Designing a minibinder against a DUF4142 domain protein

How can a small helical protein cover a surface where oily side chains lie among polar and charged ones? Burying nonpolar groups is generally favorable, but taking water from a polar group has a cost unless a new partner replaces it. That is the problem posed by this largely helical site on a DUF4142 domain-containing protein from Dactylosporangium.

Target sequence: MPTDMPVPTDTATPAPTDSPSDTPAPTDTAASGPLSAQDSAFVLAAGYGGNFEVAAGSLAKARGYSAGVRDFGAKMISDHNRAGTKLSILAKSLGTSTPDLPDSAQQNIINAWSRLEGLLFDCAYVPAEYLDHLGAVALFENEAAHGDNPDLVRFARETLPTLQEHKRMITSALSALDCNG

Starting binder sequence: SYLEFIYSLVDKVEDLIRKDSPEDAKEVLYDAIQEYLDEQDDDDDDDDDVRESQAEALLYAAVKLYEVLRSSR

This is the structural model for those sequences.
Amino acid sequence: MPTDMPVPTDTATPAPTDSPSDTPAPTDTAASGPLSAQDSAFVLAAGYGGNFEVAAGSLAKARGYSAGVRDFGAKMISDHNRAGTKLSILAKSLGTSTPDLPDSAQQNIINAWSRLEGLLFDCAYVPAEYLDHLGAVALFENEAAHGDNPDLVRFARETLPTLQEHKRMITSALSALDCNG
Amino acid sequence: SYLEFIYSLVDKVEDLIRKDSPEDAKEVLYDAIQEYLDEQDDDDDDDDDVRESQAEALLYAAVKLYEVLRSSR
């Protein structure tokens, strides 16, 4: 064999691995690593959701027909800004970031709601917020149970009581809602 | 009633989870919302934008709920 001069003769540690799909789940070891797909999806969904709730809450505080909806809007602004700040700081420490705005579909919803007044606002806002908070509780429960990063798991667990309070508030508003004119 | 419809929409999300047919989920939820809103339609055409925005928000929230619950199975 003449010159293996080519340092690169057999470059290759031929990645003999079938790295494709068999991640080494067995290393569900204690070692911390980069964010998993589960954790990355949580950061993004929770970030968008919080941005949406703050924007929608600003409308509800200003335009809610019932006092309950106005109070709920104020609560959404306060609690989701606080949670969003915590999540943003945590995401940065983990080498990622949260979104700055609601997603584009959420922005369309906010824009549409911004044109509603009176009971029509409540009748659009309250049912959607009910479904949204069912989803938010489920999202945070999933991260608390199945997240891989311990700081995100703790964040989800500590935020759940707040989301459950929101769910109770919006359930009460939904039960009081009368949209049959 | 509207309240009964909203609860029925949650039930439909749960049924879609049991069927495990994600390709159909958005269309099923869309059709359910449109059918209900069409039944509430009256002569006031000025409300078309209101109904469209209600449908959009309900669909978005219902689909997100479905996606989260499905991933939690």

All structures and outcomes here are predicted by computation, and none has been measured. The binder meets the target through its first and third helices. Replacements are always in the binder, and the residues they contact belong to the target. Each mutant is built from, and compared with, the best design so far.

What does Leu58→Gln do, given that this third-helix leucine rests against the target's Pro127? The modelled interface deteriorates, and the starting design stays. Glutamine contacts Leu131 instead, probably placing a polar amide where a hydrocarbon fits better.

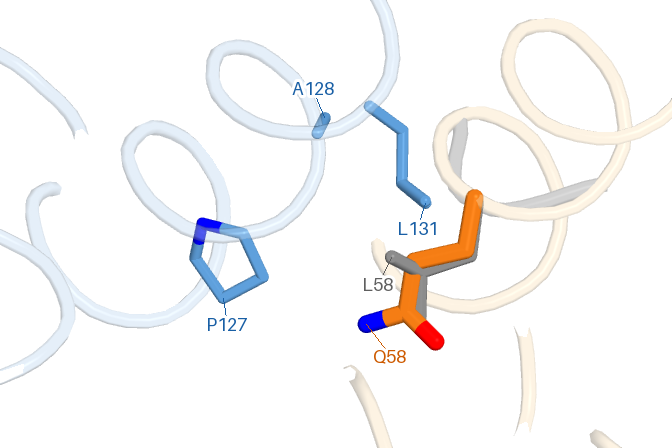
Leu58→Gln near the target's Pro127, Ala128 and Leu131, with the old side chain gray, the new one orange and target residues blue. The close-ups each come from a single predicted structure, whose polar contacts are dashed; a bond that most other predictions lack is treated as absent in the text.

How does Tyr2→Trp + Val50→Ala + Leu58→Met fare? In the first helix, Tyr2 hydrogen-bonds to the Cys123 backbone and touches Pro127, Leu177 and Cys179. In the third, Val50 meets Leu116 and Leu120, and Leu58 meets Pro127. The modelled interface is about as good as before, so nothing is kept. Tryptophan loses only the hydrogen bond, alanine loses Leu116, and methionine adds Leu131. Gains and losses may cancel.

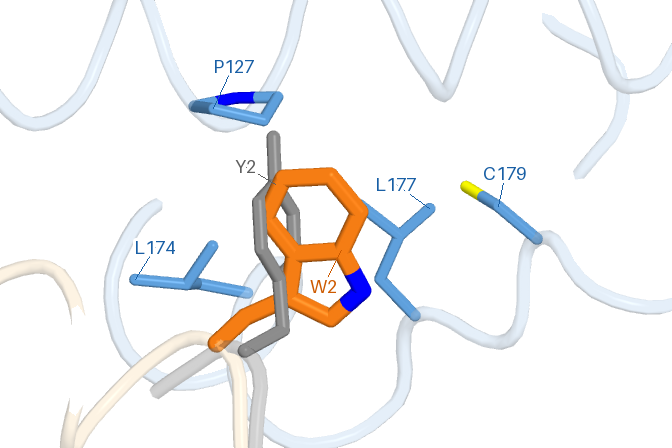
Tyr2→Trp beside the target's Pro127, Leu174, Leu177 and Cys179, with the old binder laid onto the new pose.

What follows from Leu65→Asn, where the third helix lies against the target's Leu134? The modelled interface deteriorates sharply, and the mutant is dropped. Asparagine touches Gly135 instead of Leu134, suggesting that a short polar side chain cannot cover this oily patch.

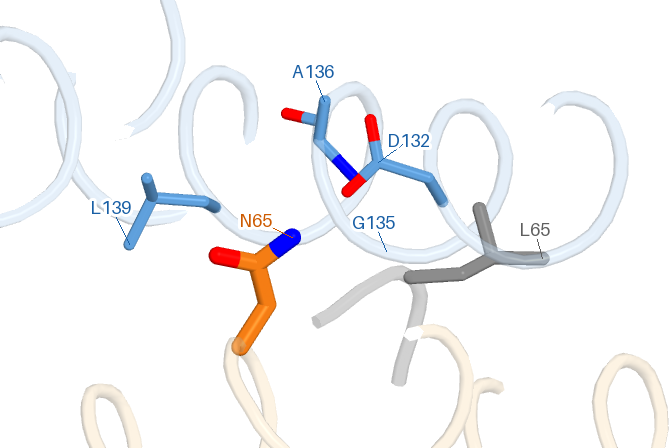
Leu65→Asn near the target's Asp132, Gly135, Ala136 and Leu139.

What about Val10→Tyr + Val68→Leu + Ser71→Thr? Val10, in the first helix, touches Leu134. Near the binder's end, Val68 meets Ala138 and Leu139, and Ser71 grazes Asn142. The modelled interface deteriorates badly, ruling the mutant out. Tyrosine retains Leu134, leucine trades Ala138 for Gly135, and the binder's Ser72 loses its hydrogen bond to Asn142. Crowding is plausible, since every side chain grows, but none can be singled out.

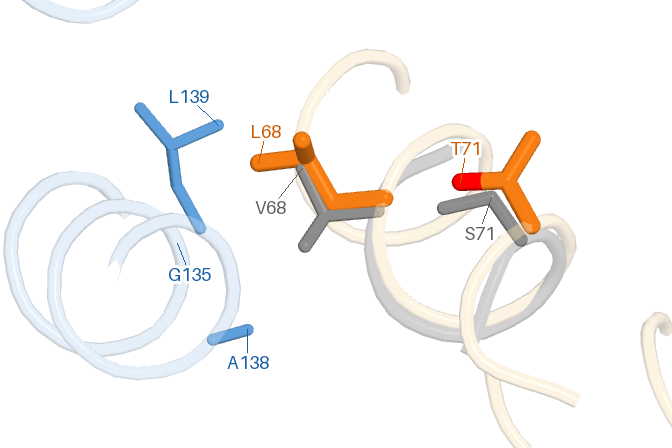
Val68→Leu + Ser71→Thr, shown with the target's Gly135, Ala138 and Leu139.

What is the effect of Ile6→Val, at a first-helix position touching Pro127, Tyr130 and Leu174? The modelled interface holds steady, and isoleucine stays. Valine reaches the same residues, so the extra carbon seems unimportant.

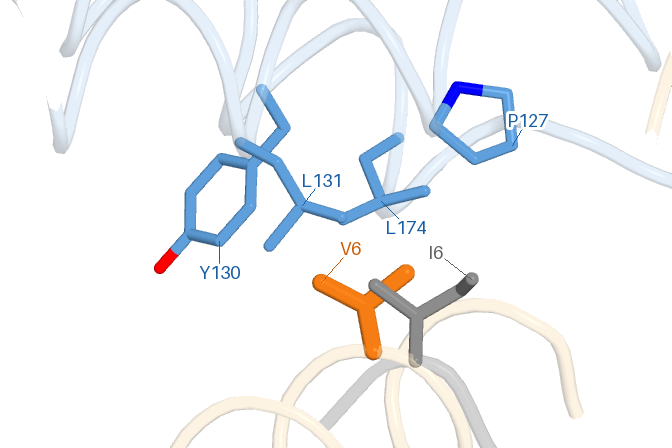
Ile6→Val among the target's Pro127, Tyr130, Leu131 and Leu174.

How does the third helix respond to Val50→Thr + Tyr60→Gln + Ala61→Ser? Val50 touches Leu116 and Leu120, and Ala61 touches Leu131. Tyr60 hydrogen-bonds to Asp103 and Gln106 while lying against Ala105, Gln106 and Ile109. A severe deterioration of the modelled interface excludes this mutant, which has no reliable predicted placement. Losing nonpolar surface at all these positions is a likely cause, though their shares are unknown.

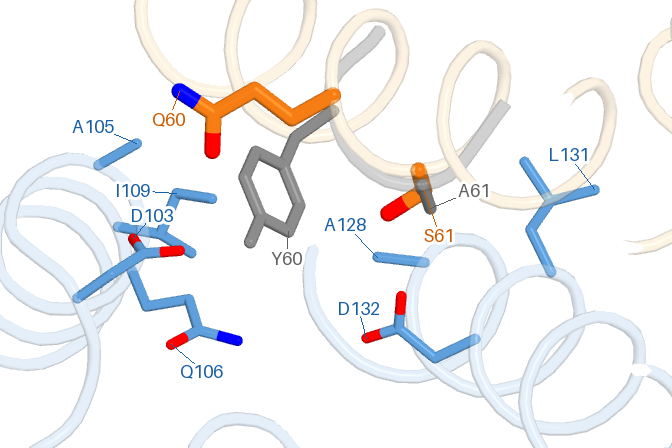
Tyr60→Gln + Ala61→Ser laid onto the earlier pose, near the target's Asp103, Gln106, Ile109 and Leu131.

What happens with Ala62→Met + Leu65→Lys + Val68→Ile? Ala62 only brushes Leu131, while Leu65 covers Leu134 and Val68 meets Ala138 and Leu139. The modelled interface deteriorates greatly, and the mutant is discarded with its position on the target uncertain. A charge beside Leu134 is a reasonable suspect, given the asparagine result, but added bulk at the other positions could also matter.

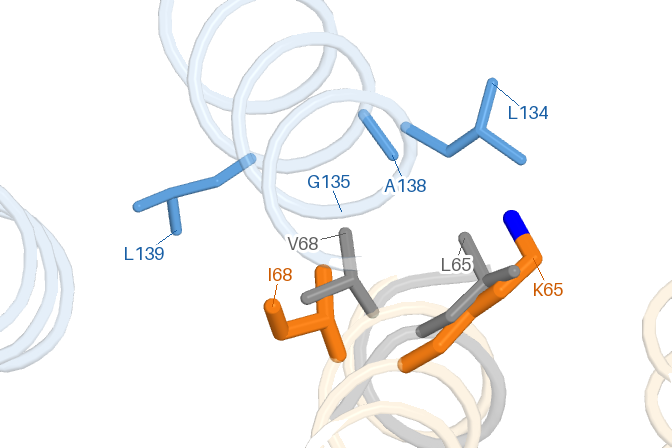
Leu65→Lys + Val68→Ile near the target's Leu134, Gly135, Ala138 and Leu139.

What comes of Leu3→Ile + Leu9→Phe + Ala62→Pro? In the first helix, Leu3 contacts Leu174, while Leu9, like Ala62 in the third, skims Leu131. Here the modelled interface deteriorates heavily, so none is adopted. The binder shifts, and although isoleucine adds Leu177, neither phenylalanine nor proline makes a stable contact. The binder's Tyr2, Ile6 and Glu56 lose Leu177, Tyr130 and Ile109, respectively. Proline may distort the helix, but it is not tested alone.

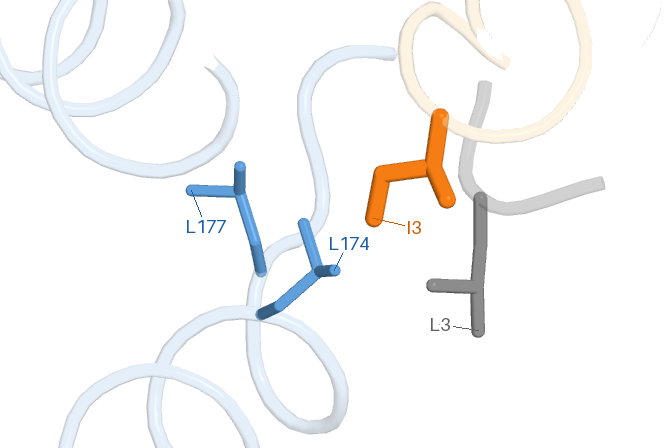
Leu3→Ile beside the target's Leu174 and Leu177.

How does Ala61→Gly + Leu65→Thr + Ser71→Gly turn out? The original residues touch Leu131, Leu134 and, faintly, Asn142. The modelled interface deteriorates steeply, leaving the starting design in place. No dependable binding position emerges. Glycines may loosen the helix, and threonine offers Leu134 less hydrocarbon.

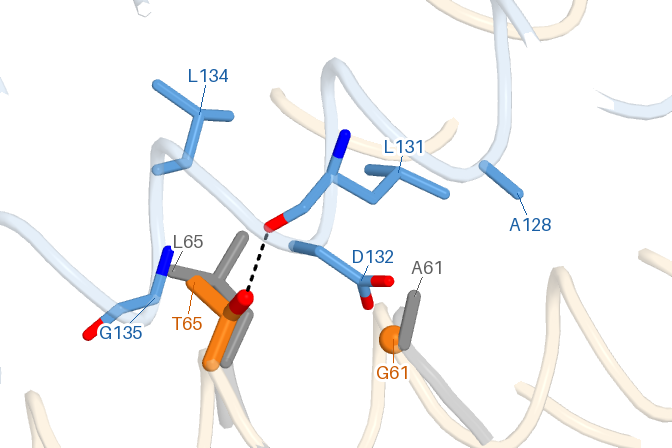
Ala61→Gly + Leu65→Thr near the target's Ala128, Leu131, Asp132, Leu134 and Gly135.

What does Val50→Ala + Leu58→Val + Leu65→Tyr bring? Val50 meets Leu116 and Leu120, Leu58 meets Pro127, and Leu65 meets Leu134. There is little change in the modelled interface, and the mutant is set aside. Alanine retains only Leu120, valine touches Pro127 and Leu131, and tyrosine spans Leu134 and Gly135. Positions 58 and 65 seem to accept different shapes that preserve nonpolar contact.

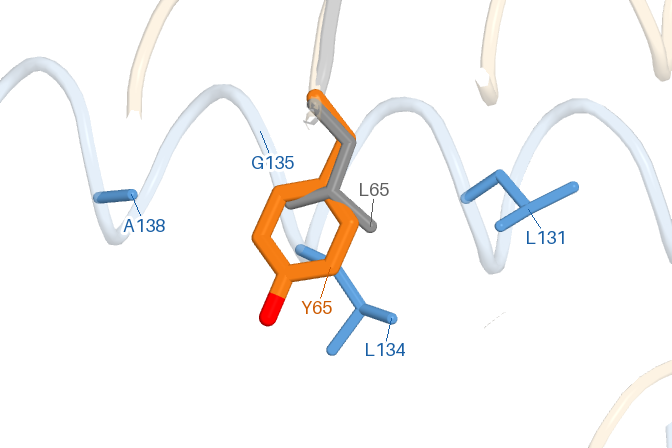
Leu65→Tyr beside the target's Leu131, Leu134, Gly135 and Ala138.

What results from Glu56→Asp, which shortens a third-helix side chain lying against Ile109? The modelled interface is essentially unchanged, so glutamate remains. Aspartate hardly reaches Ile109, suggesting that this contact contributes little.

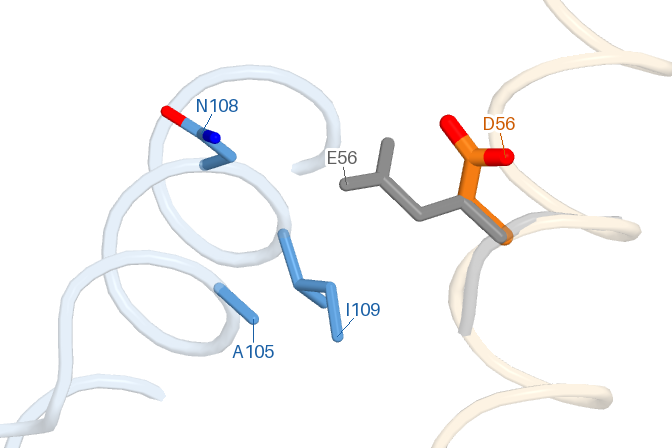
Glu56→Asp near the target's Ala105, Asn108 and Ile109.

What does Ala61→Phe do, where a methyl group meets the target's Leu131? The modelled interface improves, and this mutant becomes the best design so far. The ring keeps Leu131 and reaches the target's Phe52, Ala128 and Asp132. It probably fills a largely nonpolar hollow that alanine leaves open.

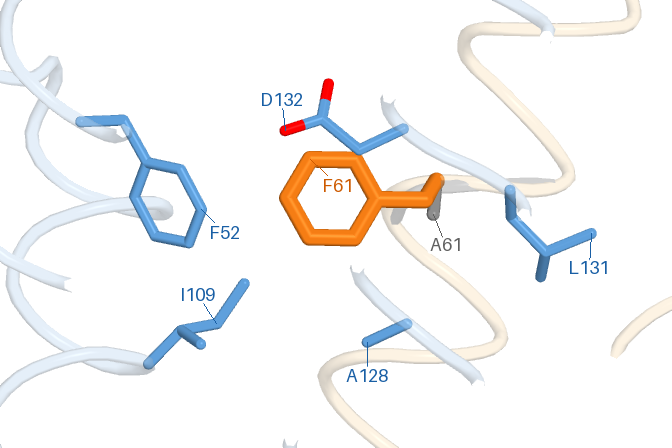
Ala61→Phe among the target's Phe52, Ile109, Ala128, Leu131 and Asp132.

How does Tyr2→Val + Ser53→Ala + Glu56→Leu compare? Tyr2 bonds to the Cys123 backbone and touches Pro127, Leu177 and Cys179. Ser53 brushes Ala112, Trp113, Leu116 and Ala124, and Glu56 meets Ile109. With these the modelled interface improves, and all are carried forward alongside Phe61. Valine retains only Pro127 and Leu177, alanine settles against Ala112, and leucine skims Asn108, Ile109 and Ala112. The binder's Glu52 gains a salt bridge to Arg115. That bridge or the less polar helix face may help, but no single replacement can take the credit.

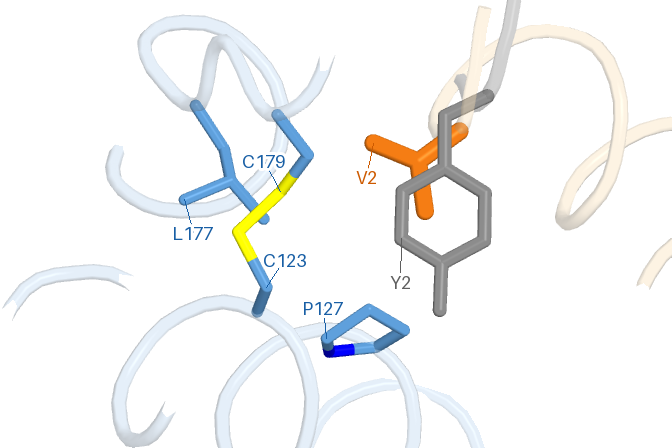
Tyr2→Val near the target's Cys123, Pro127, Leu177 and Cys179.

What about Val2→Ile, where valine now touches Pro127 and Leu177? The modelled interface stays about level, and valine is retained. Isoleucine contacts only Pro127, so reaching Leu177 from here appears optional.

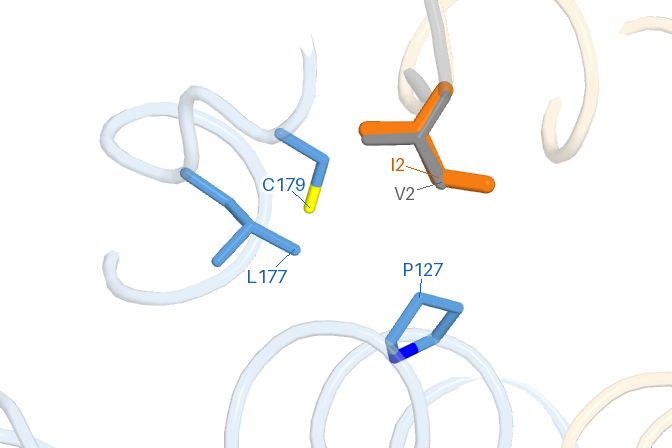
Val2→Ile beside the target's Pro127, Leu177 and Cys179.

What follows from Asp49→Glu + Gln54→Arg + Ala57→Gly, early in the third helix? Asp49 forms a salt bridge with Arg115, Gln54 touches Ala124, and Ala57 meets Ile109 and Trp113. No clear change appears in the modelled interface, and none is kept. Glutamate preserves the bridge, arginine adds Cys123, and glycine makes only faint contact. The binder's Ala53 gains Leu116 and a backbone hydrogen bond to Trp113, while its Glu52 loses Arg115. These shifts may offset one another.

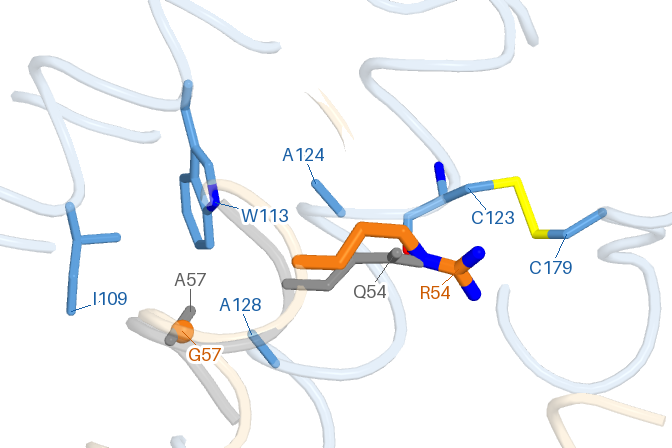
Gln54→Arg + Ala57→Gly near the target's Ile109, Trp113, Cys123 and Ala124.

How does Leu3→Val + Gln54→Arg + Val68→Ala fare? Leu3 touches Leu174, Gln54 touches Ala124, and Val68 now meets Gly135, Ala138 and Leu139. The modelled interface neither improves nor deteriorates appreciably, so the best design so far stands. Valine and arginine keep the old partners, while alanine only grazes its own. The binder's Ser72 loses its bond to Asn142, perhaps offset by Ala53 again engaging Trp113 and Leu116.

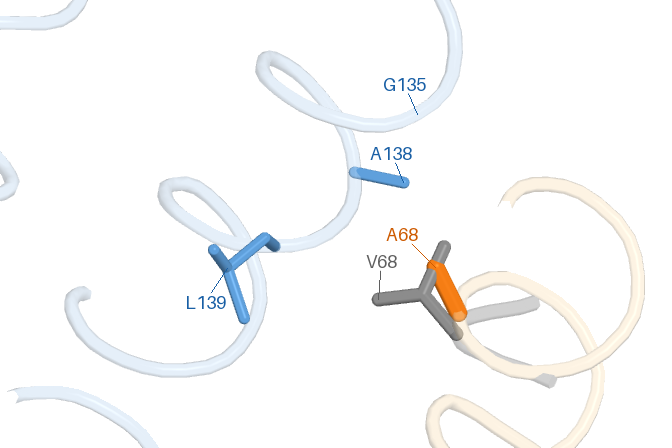
Val68→Ala beside the target's Gly135, Ala138 and Leu139.

What is the effect of Val68→Ala + Ser71→Ala + Ser72→Ala? Val68 contacts Gly135, Ala138 and Leu139, Ser71 brushes Asn142, and Ser72 hydrogen-bonds to it. The modelled interface remains much the same, and the mutant is not adopted. The alanines touch the target only lightly and the hydrogen bond disappears, while the binder's Ile6 gains Leu131 and Ala53 gains Leu116. This end of the helix probably contributes little.

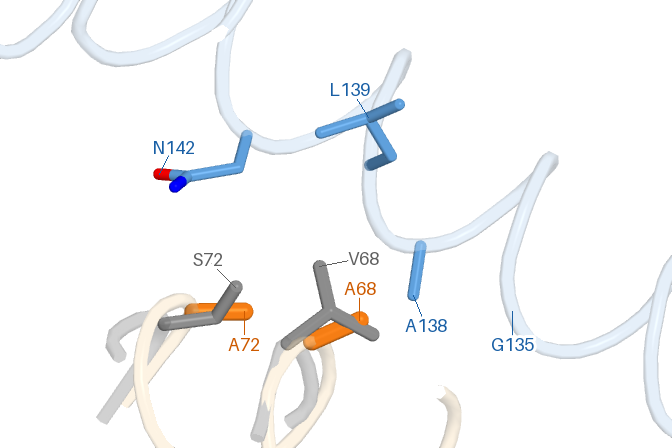
Val68→Ala + Ser72→Ala near the target's Gly135, Ala138, Leu139 and Asn142.

The best design overall carries Tyr2→Val + Ser53→Ala + Glu56→Leu + Ala61→Phe. Its modelled interface improves on that of the starting design and is predicted with confidence.

Final binder sequence: SVLEFIYSLVDKVEDLIRKDSPEDAKEVLYDAIQEYLDEQDDDDDDDDDVREAQALALLYFAVKLYEVLRSSR

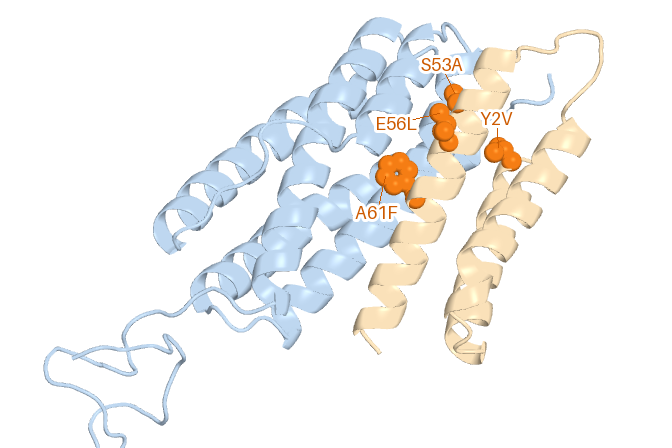
The final complex, with the target pale blue, the binder pale orange and side chains that differ from the start as orange spheres.

The predictions favor a binder that covers the target's nonpolar stretch around Pro127, Leu131 and Leu134. The clearest preference is for phenylalanine at binder position 61, reaching toward the target's Phe52. Positions 58 and 65 need hydrophobic surface: leucine serves at both, and methionine or valine at 58 and tyrosine at 65 are tolerated in combinations. Position 6 accepts isoleucine or valine. Val2, Ala53 and Leu56 are favored as a set. The binder's Tyr60 and its acidic residues facing Arg115 supply polar contacts, though their individual worth is untested, and Ser72's hydrogen bond appears dispensable.

The predictions disfavor glutamine at 58 and especially asparagine at 65. With less certainty, because the replacements come in groups, they also argue against proline at 62, making positions 50, 60 and 61 more polar together, and combinations that enlarge position 68.